A patch rich in arginine poses an awkward chemical problem: its charged groups are comfortable in water, so a binder must compensate for any it buries while also fitting the nonpolar surface between them. The site here, on a BLUF domain-containing protein from Paracoccus, combines an arginine-bearing helix with a strand and loops that present tryptophan, histidine, aspartates and further arginines. All structures and binding effects described below are computed estimates, and none has been tested by experiment.

Target sequence: MTSEHGPEDGLTHFLYRSNARANFTAEDLRTIVAEARNRNSSCGVTGCLHFEDGLFFQWLEGPKIALDMIIALIRNDPRHEDMTDLSYGPLTARRFADWSMRATDRHRASLLDWFASNQVSTIDRIAYAGSVSAFLVAISV

Starting antibody Fv: VH: QVQLVQSGAEVKKPGSSVKVSCKASGGTFNDYVIHWVRQAPGQGLEWIGRIYPGGGKTNYNQKFKGRATITADKSTSTAYMELSSLRSEDTAVYYCARENEVFPDYLDYWGQGTLVTVSS VL: QIQLTQSPSSLSASVGDRVTITCSASSSVRSIYWYQQKPGKAPKAWIFYTDNLVSGVPSRFSGSGSGTDYTLTISSLQPEDFATYYCQQSSYDPLTFGGGTKVEIK

Here is the predicted structure of the unmutated complex.
């Protein structure tokens, strides 16, 4: 699909990392994705969720009010812990416009292997966030 | 609950086309990935292709290049597979199946199947 | 494309028997999926990513393997397990399936 829209007013993004709780199952992940798809489609939010080795990485984008509400829900979700905000701010164009929530795992591609192969800094927060977001875009289709 | 309900059986003459429908319910159709798989009588499973309804992107098994067309109508949550230039070898049950939300190409829900019979 | 060869193509077994079905890929794949199909019915997802049982699948089923060689094992065959089992790979397009293994009552 080609973009039919210019920059959206109030378009905002949020990227975070977190740890799944112990004994997290494939069915738990499916449930999270299904819930996210239903919630996001109702309020104009799009994004990508990558799960690998007990770690969640998620990019969300959409209207600021809807996004901030969803972020609050995510912070209180008991299925993960140790949430780390990686980036938040205005966005000129959606990166996942076709997906209420694109979900991926290491069978699609490994973020950890990508970091090792590209010697990505885990200390420089801006570079780390940029690399995570670039990876998520690269594997989404 | 996710459900895929397919159109009814069809009898076709060689050289004609068939279009099978697959109506999805129980989720967000735009985020589904819908696959088409066929099974000739007494035979195994053969992948035809897939569609990503959100963007309309498709991938096809090269065996069906030029004959198969997979489409989706987001407003009715329905995917379609059209097969043209039918031959007797195309007699099969045609299934639609949904890819799992997380695990690529894992077909976790299947339609009931549509028998297409091609006979002269 | 990746060819998947299942062995045996059919087998006869008694309730209680241990059954092993193999799936060999023409080149290395990341994992194998397994489907169970009963006559006149659509396939049902059974095992994903080589060794993960789909919810509701009995624990007597297990999967294993890596690279080119994969197996599905039924530790103690039950009457409801008589069906045809298919393996599938998704590491490379086109998606391909094994030819199936029919498990029949002896």
């Amino acid at each position: 699909m080609t973009s039919e829209h210019g920059p959206e007013d109030g378009l905002t993004h949020f990227l975070y990392r977190s740890n799944a709780r112990a004994n997290f199952t494939a069915e738990d992940l499916r449930t999270i994705v299904a819930e996210a798809r239903n919630r996001n489609s109702s309020c104009g939010v799009t994004g990508c969720l990558h799960f690998e080795d007990g770690l969640f990485f998620q990019w969300l984008e959409g209207p600021k009010i809807a996004l901030d509400m969803i972020i609050a829900l995510i912070r209180n979700d008991p299925r993960h812990e140790d949430m780390t905000d990686l980036s938040y701010g205005p966005l000129t164009a959606r990166r996942f416009a076709d997906w209420s929530m694109r979900a991926t795992d290491r069978h699609r591609a490994s973020l950890l292997d990508w970091f090792a192969s590209n010697q990505v800094s885990t200390i420089d927060r801006i570079a780390y966030a940029g690399s995570v977001s670039a990876f998520l875009v690269a594997i989404s289709v | 609950q996710v459900q895929l309900v397919q159109s009814g059986a069809e009898v076709k003459k060689p050289g004609s086309s068939v279009k099978v429908s697959c109506k999805a319910s129980g989720g967000t159709f735009n985020d589904y990935v819908i696959h088409w798989v066929r099974q000739a009588p007494g035979q195994g499973l053969e992948w035809i292709g897939r569609i990503y309804p959100g963007g309309g992107k498709t991938n096809y098994n090269q065996k069906f290049k030029g004959r198969a067309t997979i489409t989706a109508d987001k407003s009715t949550s329905t995917a379609y597979m059209e097969l043209s230039s039918l031959r007797s070898e195309d007699t099969a049950v045609y299934y639609c199946a949904r890819e799992n939300e997380v695990f690529p190409d894992y077909l976790d829900y299947w339609g009931q199947g549509t028998l297409v019979t091609v006979s002269s | 494309q990746i060819q998947l060869t299942q062995s045996p193509s059919s087998l006869s077994a008694s309730v209680g028997d241990r059954v092993t079905i193999t799936c060999s890929a023409s080149s290395s794949v990341r994992s194998i999926y397994w489907y169970q199909q009963k006559p006149g019915k659509a396939p049902k997802a059974w095992i994903f990513y080589t060794d993960n049982l789909v919810s509701g699948v009995p624990s007597r089923f297990s999967g294993s393997g890596s690279g080119t060689d994969y197996t599905l094992t039924i530790s103690s065959l039950q009457p409801e397990d008589f069906a045809t089992y298919y393996c599938q790979q998704s590491s490379y397009d086109p998606l391909t399936f094994g030819g199936g293994t029919k498990v029949e009552i002896k």

HC and LC mark the antibody's heavy and light chains, each numbered sequentially rather than by an antibody convention. Each variant is compared with the parent sequence, meaning the best design up to that point.

The first mutation is HC Asn100 to Asp, in CDR-H3, where the asparagine only grazes target Arg30. For this variant, predicted binding to the target is higher. The aspartate forms a salt bridge with that arginine, HC Glu101 shifts its own bridge from target Arg30 to target Arg37, and HC Asp105 pairs with target Arg108. Adding a negative charge with little change in shape probably lets the loop engage more of the site's arginines. This variant becomes the parent sequence.

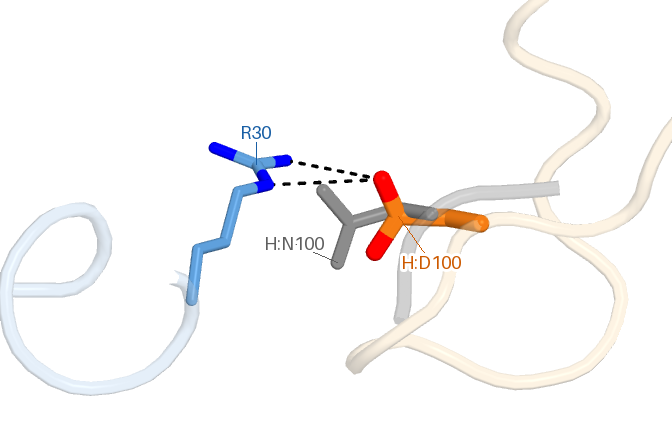
HC Asn100 to Asp beside target Arg30, with the old side chain in gray, the new one in orange and the target in blue. These views use one predicted model apiece and draw its polar contacts as dashes; some don't hold up in repeat predictions, and the text doesn't count them.

In CDR-L1, LC Arg30 rests against target His107. Looking at LC Arg30 to Gly, the predicted call is that it reduces binding. Glycine makes no lasting contact, LC Tyr49 loses its hold on target Asp105, and the bridge to target Arg108 disappears. The long arginine side chain may brace this whole edge of the interface, and it stays.

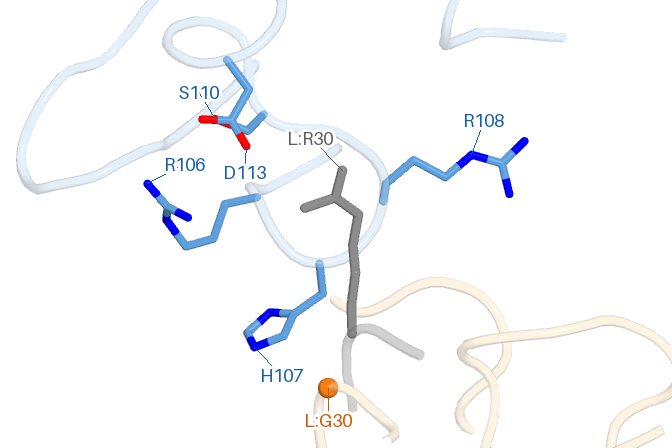
LC Arg30 to Gly, with target Arg106, His107 and Arg108.

LC Arg30 to Asn puts a short amide in place of the same arginine against target His107. This mutation merits a look because it is predicted to impair binding. The model settles on no reliable bound arrangement, so there are no new contacts to interpret. Together with the glycine result, it suggests that the position needs arginine's reach or charge.

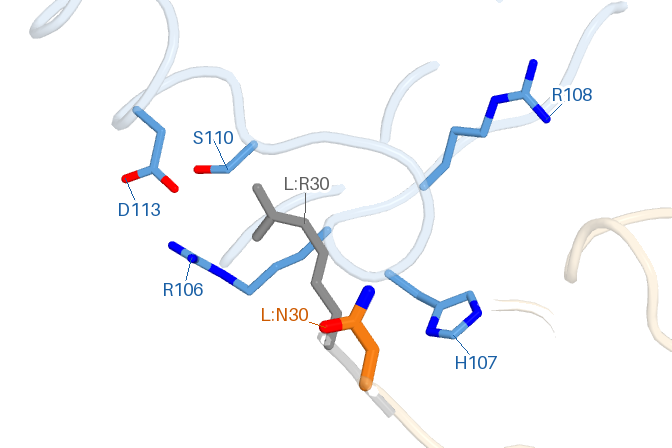
LC Arg30 to Asn, with target His107 and its neighbors Arg106 and Arg108.

HC Phe103 to Tyr adds a hydroxyl to a CDR-H3 ring that lies against target Ala26 and Arg30. As a variant of the parent sequence, it is expected to be an about equally effective binder. Tyrosine keeps both contacts and also reaches target Asp105, but LC Tyr49 lets go of that aspartate and the bridge to target Arg108 is lost. Gains and losses may cancel, and the parent sequence is unchanged.

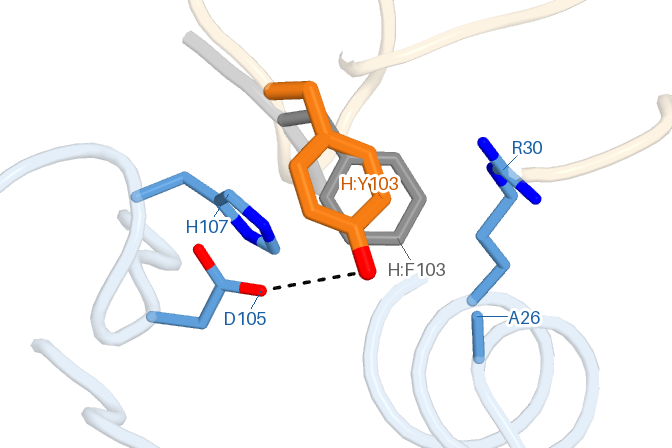
HC Phe103 to Tyr, with target Ala26, Arg30, Asp105 and His107.

HC Asp105 to Gln neutralizes the CDR-H3 residue that forms the salt bridge with target Arg108. The mutation leaves predicted binding essentially unchanged. Glutamine finds no stable partner, and some HC contacts with target Asp98 and Trp99 also fall away. The bridge seems to be worth little, as often happens when an ion pair only just repays the cost of shedding water. The mutation is not carried forward.

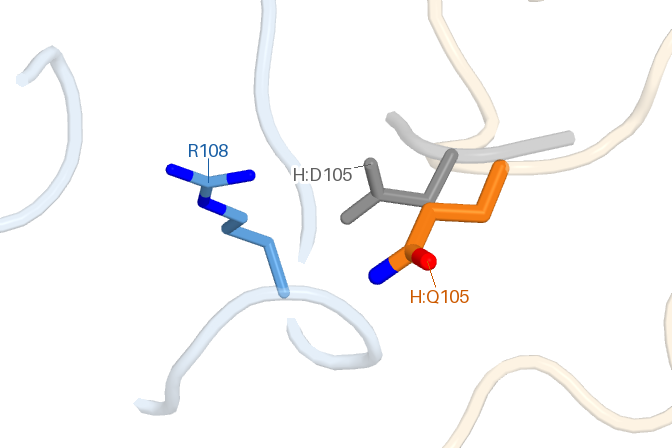
HC Asp105 to Gln, with target Arg108.

HC Asp31, in CDR-H1, sits against target Arg37 and Ser100 and hydrogen bonds to both the side chain and the backbone of that serine. What HC Asp31 to Ser does to computed binding is weaken it greatly. No dependable complex emerges, so the cause can only be guessed: serine, shorter and uncharged, probably cannot make both bonds or complement the nearby arginine. The aspartate is kept.

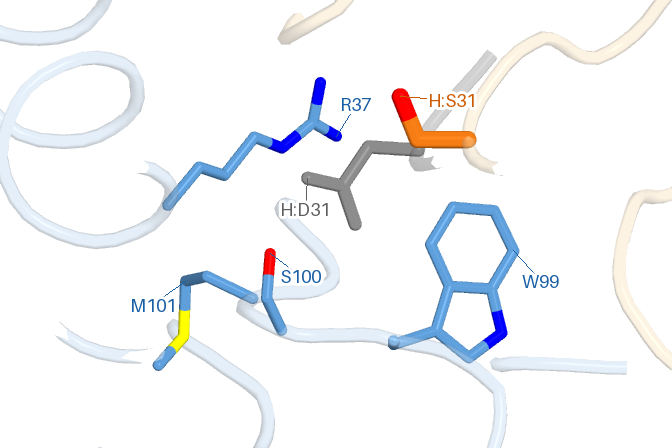
HC Asp31 to Ser, with target Arg37, Trp99, Ser100 and Met101.

HC Pro104 to Ser replaces a rigid CDR-H3 residue that leans on target Thr104 and Arg108. With this mutation, modeled binding is higher. Serine only brushes target Arg102 and Arg108, and some HC contacts with target Asp98 and Trp99 are lost, so the contacts do not explain the gain. One possibility is that the loop settles more easily without proline's constraint on the backbone. Serine joins the parent sequence.

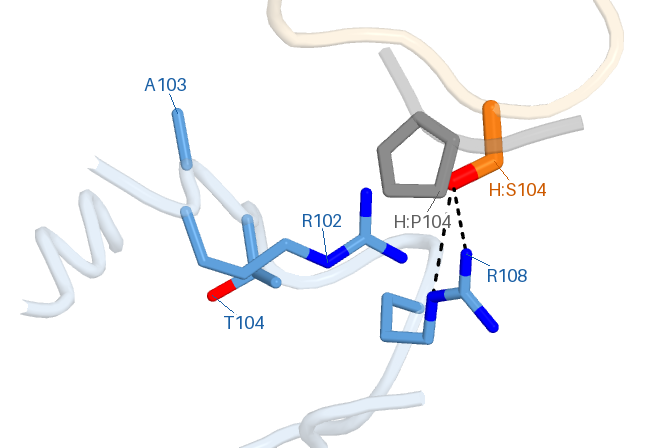
HC Pro104 to Ser, with target Arg102, Ala103, Thr104 and Arg108.

LC Val54, in CDR-L2, has no consistent contact with the target. On examining LC Val54 to Glu, the prediction is enhanced binding. The glutamate forms a salt bridge with target Arg30, while HC Tyr52 loses a contact with target Val141. The longer, acidic side chain likely helps by spanning a gap that valine cannot, giving the arginine a partner from each chain. The mutation is carried forward.

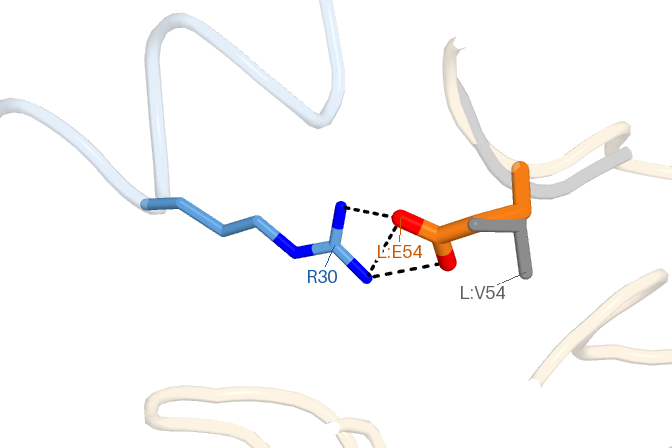
LC Val54 to Glu, with target Arg30.

LC Tyr33 to Asp places an acid in CDR-L1, at another position with no regular target contact. The variant is instructive because it does not appreciably move predicted binding. The aspartate is no more engaged than the tyrosine, although HC Phe103 now touches target Asp105 and LC Phe48 touches target Arg30. Extra negative charge apparently offers little without a partner in reach, and the tyrosine remains.

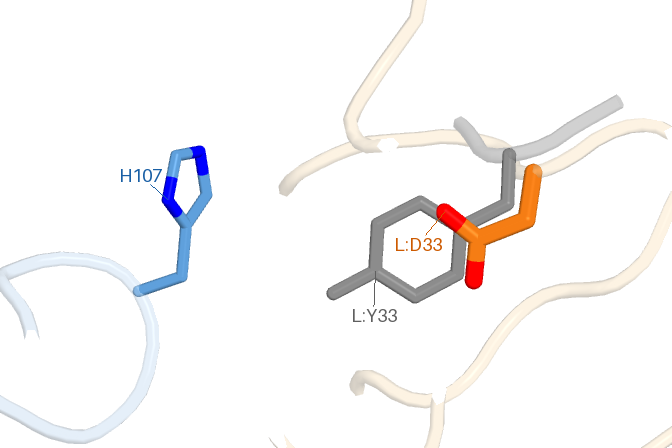
LC Tyr33 to Asp, with target His107.

HC Ser104 to Gln lengthens a CDR-H3 side chain that now just skims target Arg108. Relative to the parent sequence, this variant is modeled as a similarly effective binder. Glutamine makes fuller contact with the arginine, as proline did, yet neither outperforms serine. Covering target Arg108 thus appears to add little, and serine is retained.

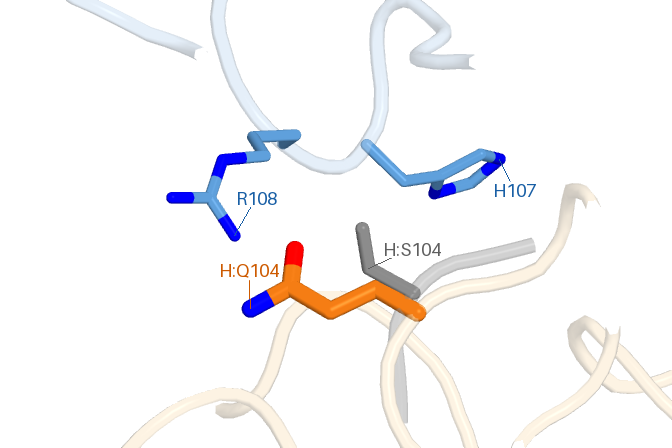
HC Ser104 to Gln, with target His107 and Arg108.

LC Tyr49, in CDR-L2, hydrogen bonds to target Asp105 and fits against both it and target His107. LC Tyr49 to Arg weakens predicted binding. The arginine forms a salt bridge with the aspartate and still touches the histidine, and further bridges appear from HC Glu99 to target Arg102 and from HC Glu101 to target Arg37. These contacts do not account for the decline. Perhaps a rigid ring fills the space better than a flexible, strongly hydrated side chain. Tyrosine stays.

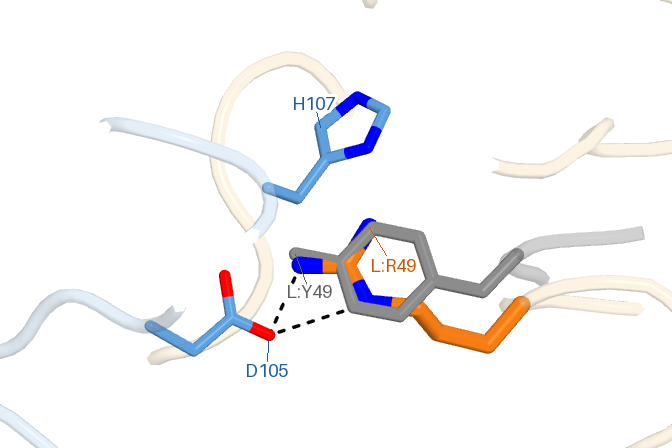
LC Tyr49 to Arg, with target Asp105 and His107.

HC Asp31 to Asn keeps the side chain's shape and removes its charge. In the current parent sequence, the aspartate makes its hydrogen bonds to target Ser100, touches target Trp99, and holds target Arg37 through a salt bridge and a backbone hydrogen bond. The expected effect on binding is to weaken it. Asparagine still touches the arginine and bonds to the serine side chain, but the other interactions go. HC Glu101 picks up a bridge to target Arg37, apparently without making up for the missing carboxylate. The variant is set aside.

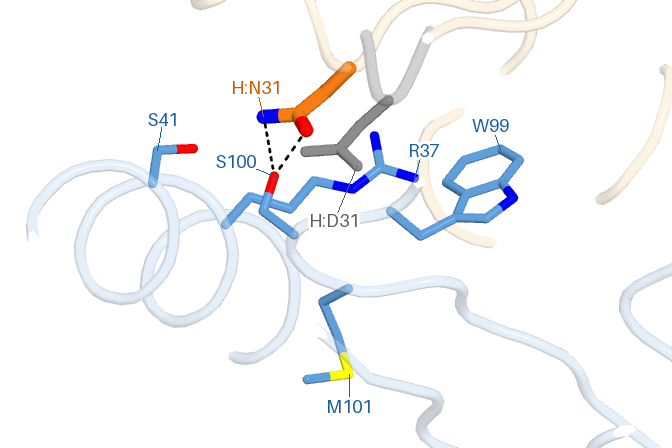
HC Asp31 to Asn, with target Arg37, Ser41, Trp99 and Ser100.

HC Phe103 to Arg puts a positive side chain where the ring contacts target Ala26 and Arg30. For this mutation, computed binding is higher. The new arginine stays against target Ala26 and hydrogen bonds to its backbone. It also lies close to the like charge of target Arg30, but HC Glu101 regains its bridge to that residue, and HC Tyr32 meets target Arg37. The acids gathered around target Arg30 plausibly offset the repulsion, letting the new hydrogen bond count. This variant becomes the parent sequence.

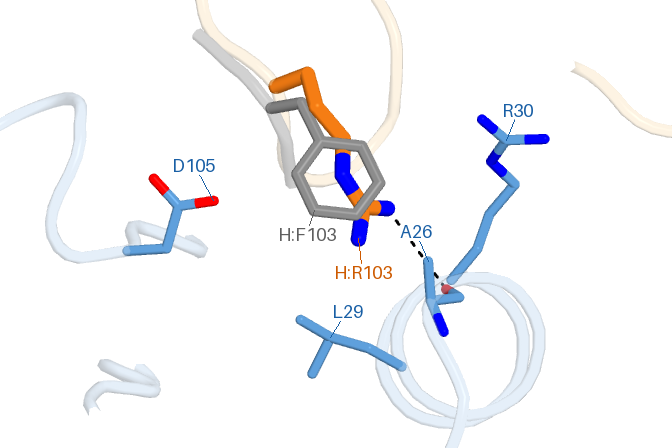
HC Phe103 to Arg, with target Ala26, Leu29, Arg30 and Asp105.

HC Gly54, in CDR-H2, makes only glancing contact with target Asp98. Turning to HC Gly54 to Asp, the predicted call is reduced binding. The new carboxylate sits near that of target Asp98, and target Trp99 loses contact with HC Tyr52 while gaining it with HC Pro53. Repulsion between the acids is a likely cause, though the loop may also need glycine's backbone freedom. Glycine is kept.

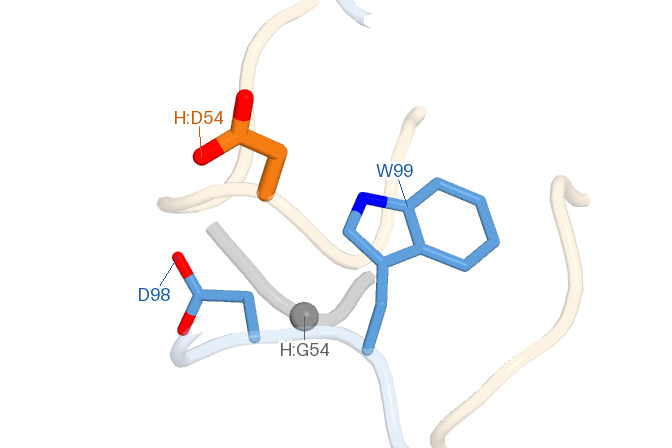
HC Gly54 to Asp, with target Asp98 and Trp99.

HC Asp108 to Ala removes a CDR-H3 acid at the fringe of target Arg30. It is worth noting because modeled binding hardly moves. Alanine makes the same marginal contact, which suggests that better placed acids already satisfy the arginine. The parent sequence is unchanged.

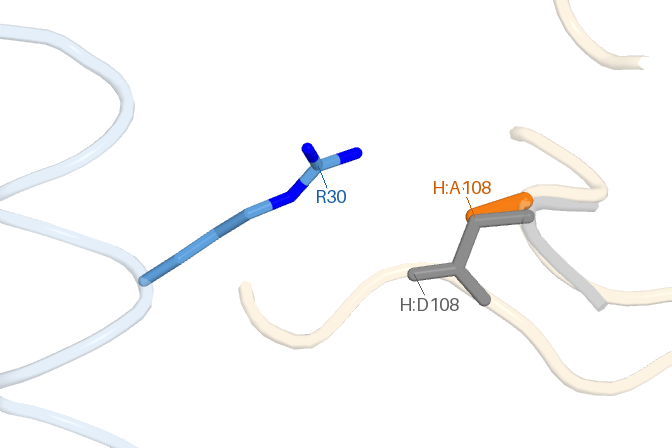
HC Asp108 to Ala, with target Arg30.

HC Asp31 to Gln substitutes a longer, neutral side chain for the aspartate that hydrogen bonds with target Arg37 and Ser100. Compared with the parent sequence, this variant is predicted to be a far weaker binder. Glutamine keeps the bonds to the serine and reaches target Trp99 and the backbone of target Asp98. However, the backbone hydrogen bond to target Arg37 is lost, HC Tyr32 leaves that arginine, and HC Glu101 releases target Arg30. Accommodating the extra length may pull neighboring residues off the helix, compounding the loss of charge. The aspartate stays.

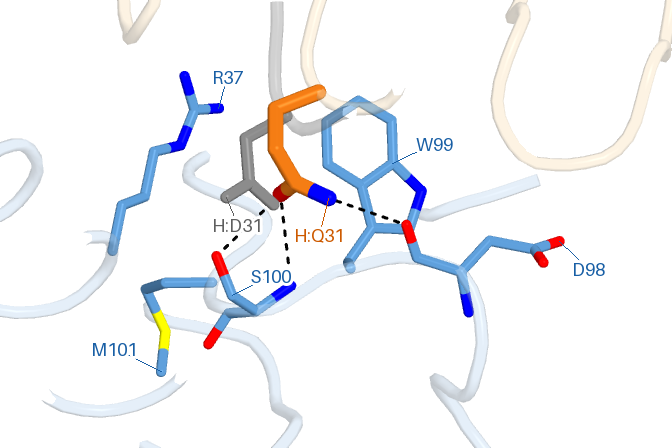
HC Asp31 to Gln, with target Arg37, Asp98, Trp99 and Ser100.

The best design overall carries HC Asn100 to Asp, HC Phe103 to Arg, HC Pro104 to Ser and LC Val54 to Glu. It is predicted to bind far better than the starting design, and its interface is modeled with confidence.

Final sequence: VH: QVQLVQSGAEVKKPGSSVKVSCKASGGTFNDYVIHWVRQAPGQGLEWIGRIYPGGGKTNYNQKFKGRATITADKSTSTAYMELSSLRSEDTAVYYCAREDEVRSDYLDYWGQGTLVTVSS VL: QIQLTQSPSSLSASVGDRVTITCSASSSVRSIYWYQQKPGKAPKAWIFYTDNLESGVPSRFSGSGSGTDYTLTISSLQPEDFATYYCQQSSYDPLTFGGGTKVEIK

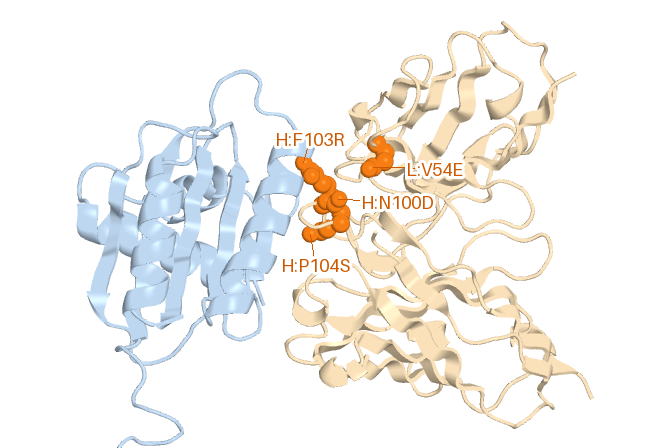
The whole final complex, with the target in pale blue, the binder in pale orange and the side chains that differ from the start as orange spheres.

Against this target, the predictions favor acids placed within reach of the helix arginines. HC Asp100, HC Glu101 and LC Glu54 all pair with target Arg30. Beside target Arg37 and Ser100, HC position 31 appears to need both the charge and the length of aspartate. Arginine is favored at HC position 103, where it bonds to the backbone of target Ala26, at least with those acids in place, and serine or glutamine suits HC position 104 better than proline. Around target Asp105 and His107, the models prefer the aromatic LC Tyr49 and the long LC Arg30. Nonpolar contact comes from HC Tyr52 on target Trp99, HC Val102 on target Leu29 and Val33, and LC Phe48 on target Ala26, though no variant tests these positions.

The predictions argue against replacing HC Asp31, shortening LC Arg30, exchanging LC Tyr49 for arginine, or setting an acid beside target Asp98. They show little return from charges that lack a partner or from closer contact with target Arg108, so a new contact is best judged together with what it displaces.